Fitting a minibinder to an acyl carrier protein

How does a binder cover exposed hydrocarbon when charged and polar groups lie right beside it? This site mixes leucine, valine and methionine with aspartate, serine and arginine, and burying a polar group costs it the company of water. The target is a bacterial acyl carrier protein associated with serine palmitoyltransferase, and the binder is an 81-residue minibinder.

Target sequence: MHEYQIILQALNEILQPFVTRGQAVNEDTDLVADLGLDSLKVMKILESVEDRFDISIPLNVLPDVRTVKDFALQIQKLNEDG

Starting binder: SPYNEIRVRYEEDGGVEVIIIEDENGEEIVLELERDGDVVTVVVEVDDDIYTVVIYFEEDYIAVNIYDENGNLVEWYIFAR

In silico complex, binder last:
């Protein structure tokens, strides 16, 4: 499985507790506009991602993260740099 | 949009924390916040529109949610501490 696809799958698993039952989630899904995540939910998700991938995510990248794809790409970048 | 920009700034020495709201006309509303517990709620009016700003002071970050008068989330911010 390609690294991006592995990351995307793990991210989707982390997102599930915050997704309304029956709501579709794909890489184009907007974290705020589509999923309704607020700042605290985003931080809980971020902490879960840091644990899952054993990385440290600088908070200053969060404004660049709009979609699930944006988040997965940031994780991939941080894994490659690590 | 009733405002162009919202900025949150705090002093690392634990001093005054501020929210700066710039309305459509470029006028700045400066809200100085004394840290009073883990959650601060401020109601602001910008050009006849009412917003509720909720600020969470967490150990390693400050989280901000901004709601319109219908309870819809319109903006949020996260700042490192």
């Amino acid at each position: 499985m390609h690294e991006y696809q592995i990351i995307l799958q793990a991210l989707n698993e982390i997102l599930q507790p915050f997704v309304t039952r029956g709501q579709a989630v794909n890489e184009d899904t907007d974290l705020v506009a589509d999923l309704g995540l607020d700042s605290l939910k985003v931080m809980k998700i971020l902490e879960s991602v840091e644990d899952r991938f054993d990385i440290s995510i600088p908070l200053n990248v969060l404004p660049d993260v709009r979609t699930v794809k944006d988040f997965a790409l940031q994780i991939q970048k941080l894994n490659e740099d690590g | 949009s009733p405002y162009n920009e919202i900025r949150v700034r705090y002093e690392e020495d634990g001093g005054v924390e501020v929210i700066i709201i710039e309305d459509e006309n470029g006028e700045e509303i400066v809200l100085e916040l004394e840290r009073d517990g883990d959650v601060v709620t401020v109601v602001v009016e910008v050009d006849d529109d009412i917003y509720t700003v909720v600020i969470y002071f967490e150990e390693d970050y400050i989280a901000v949610n901004i709601y319109d008068e219908n309870g819809n989330l319109v903006e949020w911010y996260i700042f490192a501490r």

None of these binders has been made or assayed; all structures and outcomes are computed. Each mutant carries changes to the binder and is compared with the parent, the best design so far, which stays in place until a mutant outranks it.

1. Is Y56V+D60E a predicted gain, a loss or neutral for binding? A loss. In the parent, Y56 on strand 5 rests against target L40, while loop residue D60 only grazes target L59. The mutant has no reliably modelled placement on the target. Valine may be too short to reach L40, but the two changes cannot be judged separately.

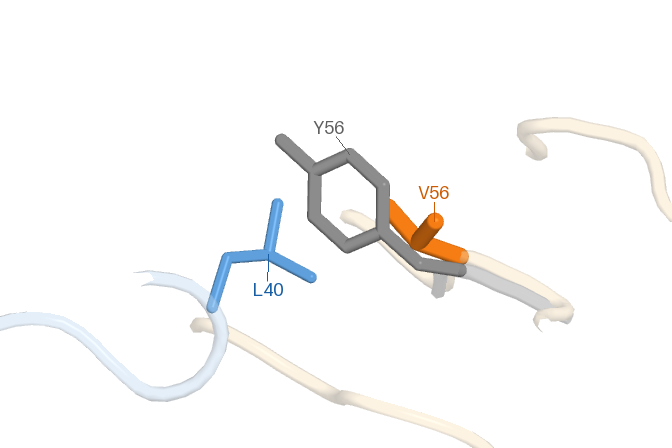
Y56V beside target L40, with the old side chain gray, the new one orange and the target's residues blue. Each close-up shows one of several predicted models, with close polar atoms joined by dashes; the text counts only contacts that most of the models share.

2. What is the predicted binding outcome of N65V? A large reduction. N65, on strand 6, lies against target D38 and hydrogen-bonds to both the backbone and the side chain of target S39. Valine's side chain cannot make such bonds, which probably explains why the mutant finds no convincing fit.

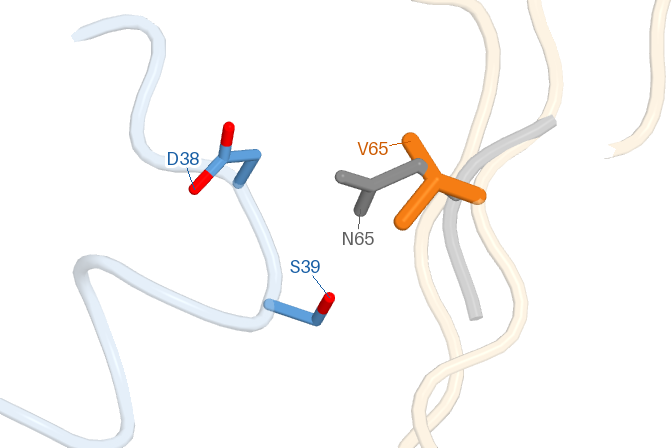
N65V laid onto the parent's pose, with target D38 and S39.

3. Is N65Q expected to make the binder less effective? Yes, far less effective. Glutamine keeps the amide that N65 offers to target S39, yet the complex again becomes uncertain. The extra methylene presumably carries the amide out of position, so reach seems to matter along with polarity.

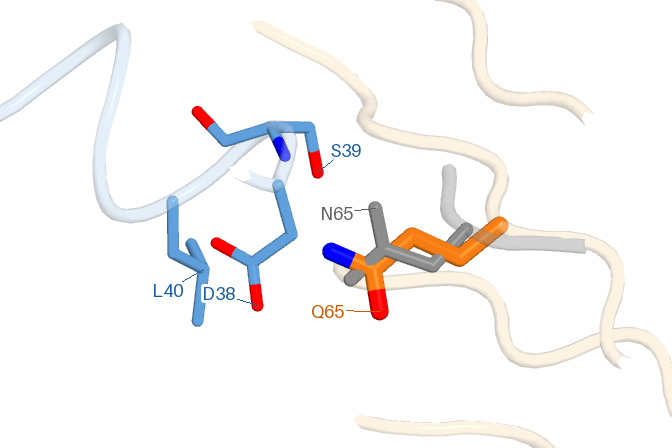
N65Q laid onto the parent's pose, near target D38, S39 and L40.

4. Does V64Q leave predicted affinity intact? Yes, it is about the same. V64 on strand 6 hardly meets target S39, whereas Q64 hydrogen-bonds to it through the binder's backbone. That bond does not use the new side chain and brings no evident advantage, so the parent stays.

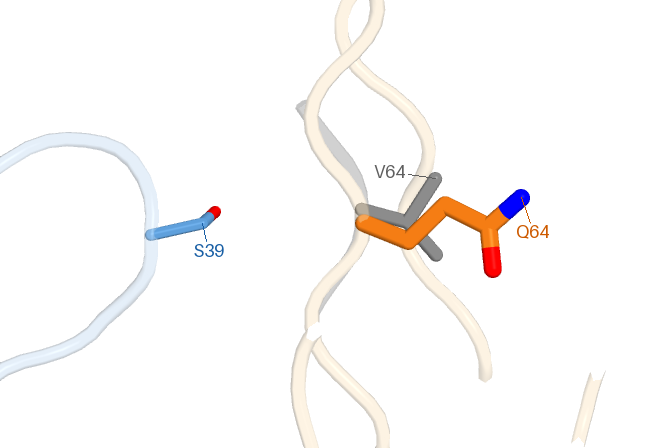
V64Q beside target S39.

5. Does Y56I+F79V count as a gain, a loss or neutral for modelled binding? A loss. The parent's Y56 touches target L40, and F79 on strand 7 skims target L59; the mutant cannot be placed with confidence. Isoleucine, like valine, branches near the backbone and may reach L40 poorly, though F79V could also be responsible.

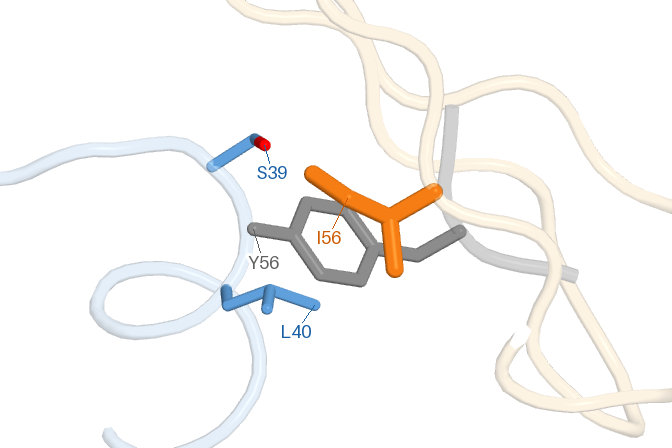
Y56I with target S39 and L40.

6. What does L73F+E75D do to predicted binding? It improves it. Loop residue L73 touches only target D38, but the F73 ring spreads across target V32, G36, L37 and D38. On strand 7, E75 has no steady partner, while the shorter D75 forms a salt bridge with target R66. Binder W76 also picks up target L62. Broader packing and charge pairing may both contribute, and both changes pass into the new parent.

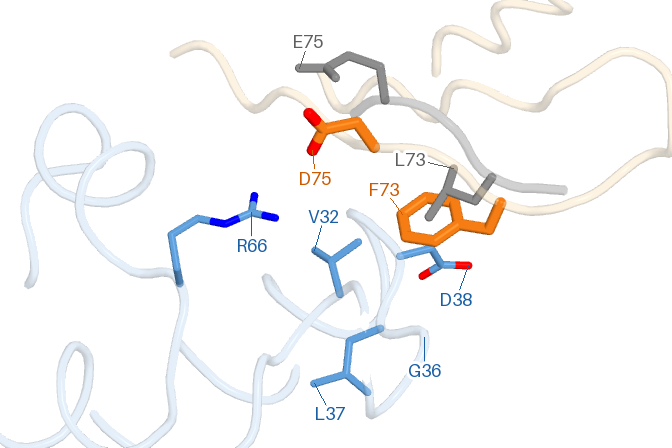
L73F+E75D with target V32, G36, L37, D38 and R66.

7. Does N65Y weaken the binder's predicted hold on the target? Yes, greatly. A bulky ring replaces the small amide that bonds to target S39, and no dependable complex emerges. With valine, glutamine and tyrosine all faring badly, the position appears to need asparagine's combination of size and hydrogen bonding.

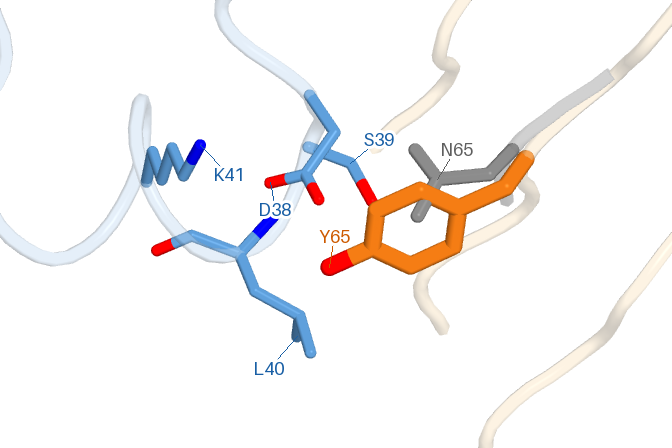
N65Y laid onto the parent's pose, near target D38, S39, L40 and K41.

8. Does computed affinity survive I78Y? No, it drops sharply. I78 on strand 7 nestles among target S39, V42, M43, L59 and L62, a mostly nonpolar patch formed by helices. The mutant's placement is uncertain, plausibly because tyrosine is too long for this space and brings a hydroxyl into it.

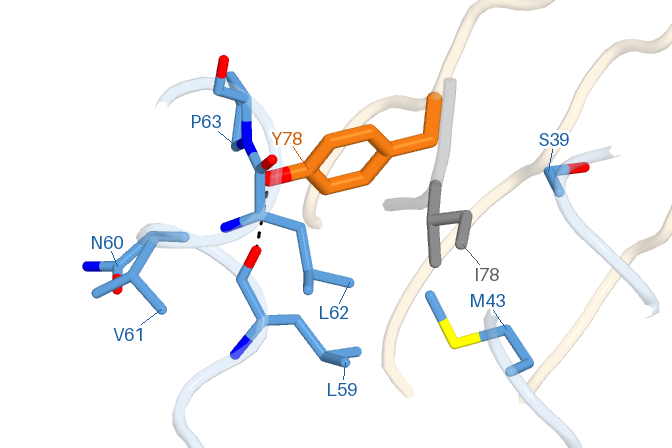
I78Y with nearby target residues, including S39, M43, L59 and L62.

9. Is W76Y a gain, a loss or neutral for predicted binding? A gain. On strand 7, W76 contacts target V32, S39, V42 and L62. Y76 gives up L62, keeps the others and adds target D38. A smaller ring with a polar tip may better suit this border between valines and polar residues. The mutant becomes the parent.

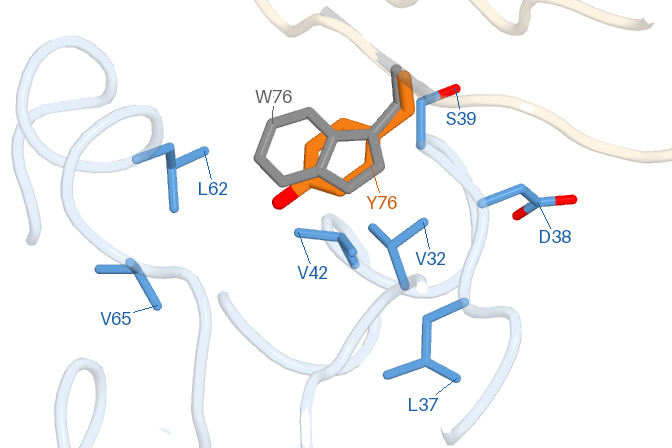
W76Y amid target residues including V32, D38, S39, V42 and L62.

10. What is the expected effect of Y76N on binding? A large reduction. The parent's ring covers target V32, D38, S39 and V42, and without it the binder has no well-defined position. Asparagine is polar but small, and probably cannot supply the surface that the valines need.

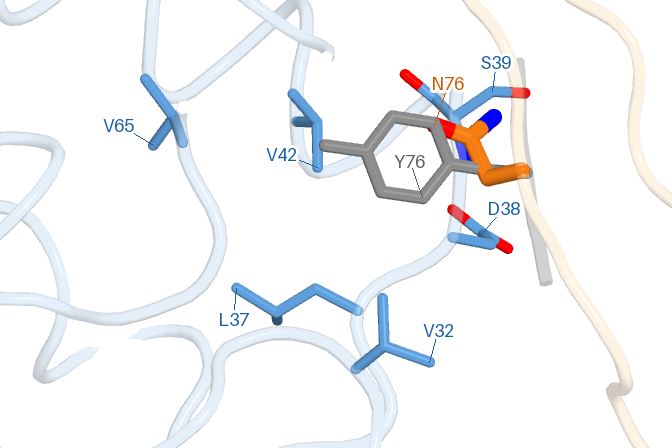
Y76N laid onto the parent's pose, near target V32, D38, S39 and V42.

11. Does Y76F render the binder less effective in the prediction? Yes, less effective. F76 touches the same target residues as Y76, namely V32, D38, S39 and V42. Only the hydroxyl is missing, so it appears to help, but no hydrogen bond to the target is seen for it and the contacts leave the loss unexplained.

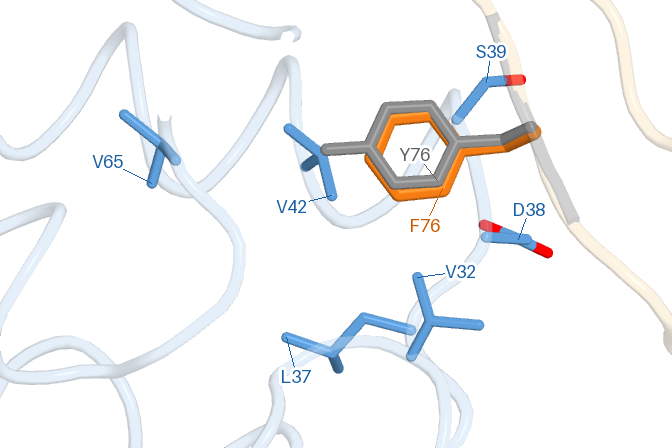
Y76F amid target residues including V32, D38, S39 and V42.

12. Does D60N+I78W preserve predicted affinity? No, it falls steeply. D60 has no lasting target contact in this parent, whereas I78 fills the patch around target V42, M43 and L62. The mutant yields no trustworthy complex. Crowding by tryptophan would agree with the I78Y result, although D60N is not tested alone.

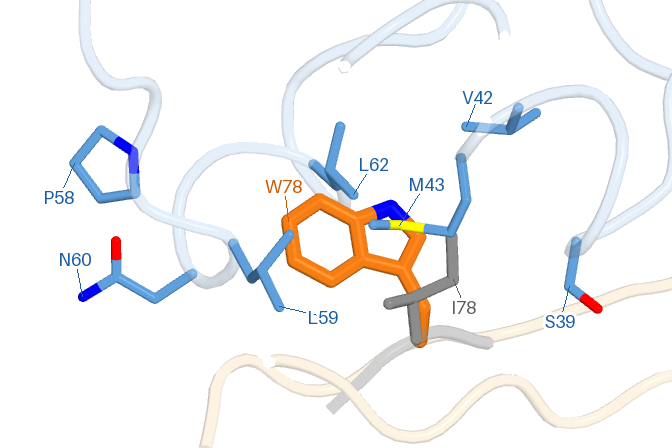
I78W laid onto the parent's pose, near target S39, V42, M43, L59 and L62.

13. Should F73Y be labelled a predicted gain, a loss or neutral? A gain. Y73 retains the ring's contacts with target V32, G36, L37 and D38 and adds a hydrogen bond to the backbone of L37. The new hydroxyl likely satisfies a backbone group at no cost in packing. Y73 is carried forward.

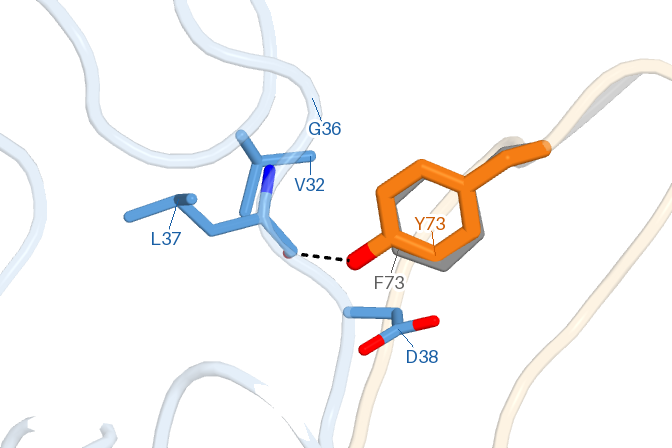
F73Y with target V32, G36, L37 and D38.

14. How does modelled binding respond to Y61M+Y76N? With a large reduction. The parent's Y61, on strand 6, leans on target M43, and its Y76 covers target V32, D38, S39 and V42. With both rings gone, the binding arrangement is unresolved. Y76N alone is already very damaging, so little can be concluded about methionine at 61.

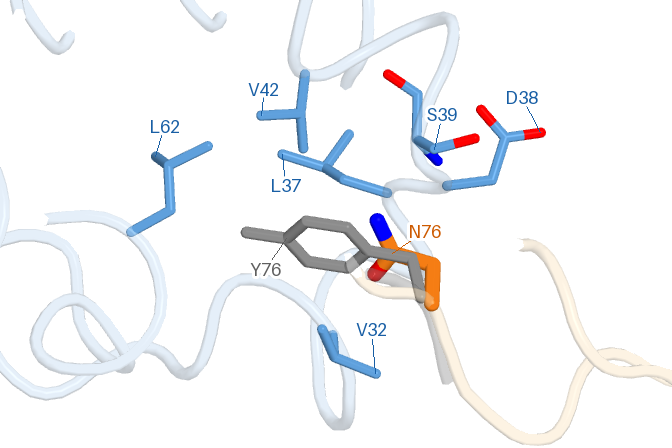
Y76N laid onto the parent's pose, near target V32, D38, S39, V42 and L62.

15. Is R81Q predicted to make binding less effective? Yes, less effective. Neither arginine nor glutamine at the binder's C terminus holds a steady target contact, but neighbouring A80 loses its contact with target L59. The effect may therefore be indirect, through the way the end of the chain sits.

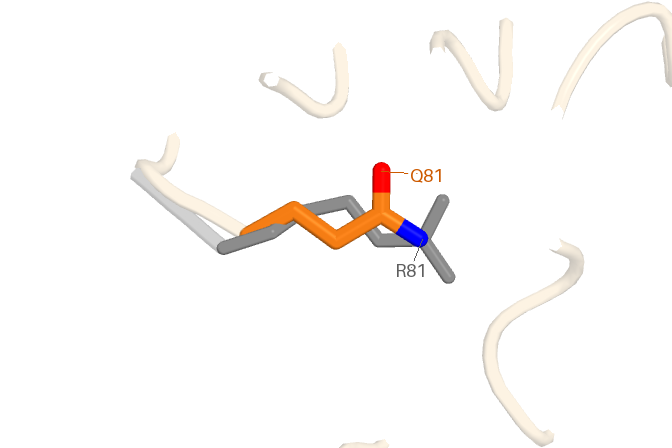
R81Q, with no target residue close enough to be drawn.

16. Does Y56M+E58F leave computed affinity where it is? No, it increases. M56 keeps the contact that Y56 makes with target L40, and F58 now meets L40 too, from a loop position where glutamate has no steady partner. A flexible nonpolar chain and a ring plausibly enclose the leucine better, though their shares cannot be separated. Both join the parent.

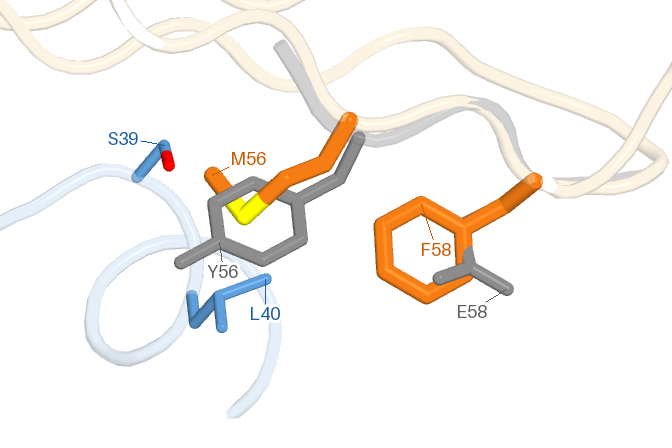
Y56M+E58F with target S39 and L40.

17. For predicted binding, is F79L a gain, a loss or neutral? A loss. F79 only brushes target L59, and L79 makes no consistent target contact. So faint a contact hardly explains the result; the ring might instead support strand 7 within the binder.

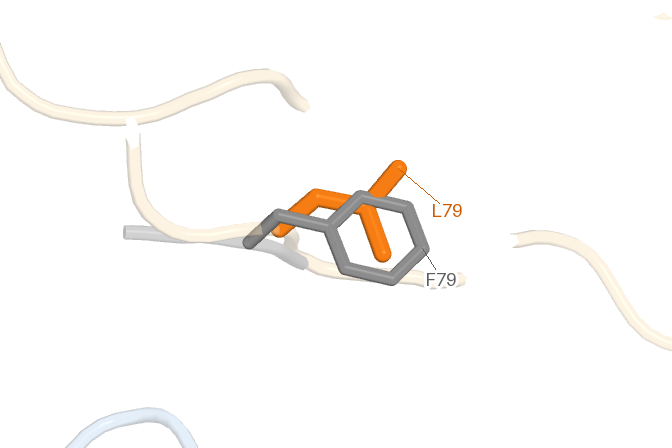
F79L, with no target residue near enough to appear.

18. What is the computed binding outcome of A80R? A large reduction. The methyl group of A80, on strand 7, sits against target L59, whereas R80 scarcely reaches that residue. A long, charged side chain is probably a poor match for such a close nonpolar contact.

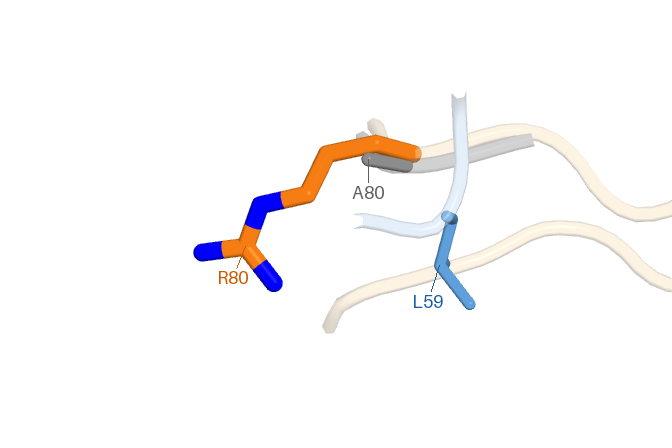
A80R beside target L59.

19. Is the binder expected to be less effective with Y76W+A80N? Yes, far less. The mutant gives up both Y76, which lies over target V32, D38, S39 and V42, and the alanine against target L59, and its placement becomes unreliable. Earlier parents accommodate W76, so suspicion falls on the larger, polar N80, although that change is not isolated.

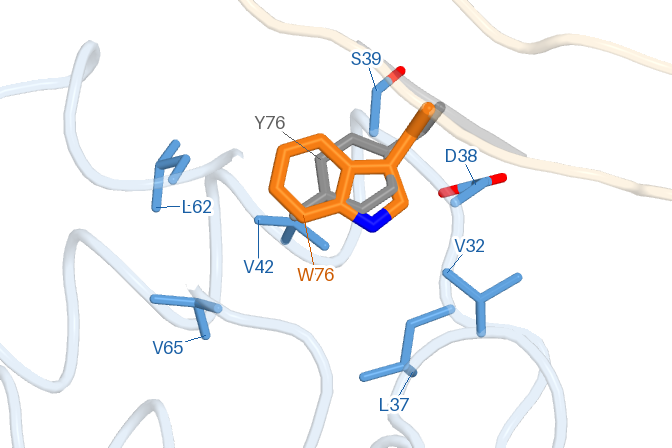
Y76W amid target residues including V32, D38, S39, V42 and L62.

The best design overall is mutant 16, which carries Y56M+E58F+L73Y+E75D+W76Y and is predicted to bind far better than the starting binder.

Final sequence: SPYNEIRVRYEEDGGVEVIIIEDENGEEIVLELERDGDVVTVVVEVDDDIYTVVIMFFEDYIAVNIYDENGNYVDYYIFAR

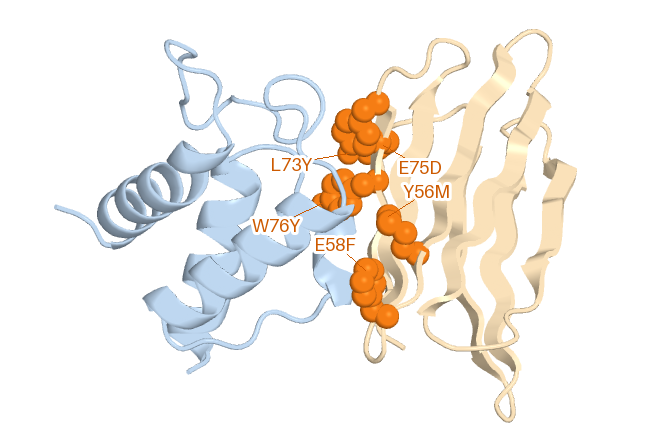
The final complex, with the target pale blue, the binder pale orange and the side chains that differ from the start as orange spheres.

What, then, does this target want? At the centre, the predictions favor asparagine at binder position 65, hydrogen-bonded to target S39, and isoleucine at 78, set among target V42, M43, L59 and L62. They favor tyrosine at 76 over tryptophan, phenylalanine or asparagine, and tyrosine at 73, where packing combines with a bond to the backbone of target L37. Around this core, the favored binder places nonpolar M56 and F58 on target L40, Y61 on target M43, acidic D75 opposite target R66 and small A80 against target L59, though positions 56, 58, 61 and 75 are only ever changed alongside another.

The predictions argue against replacing N65, putting large aromatics at 78, removing the ring at 76 or placing larger polar residues at 80, and more tentatively against valine or isoleucine at 56. They also favor keeping binder F79 and R81, a reminder that a residue with little direct contact is not necessarily free to change.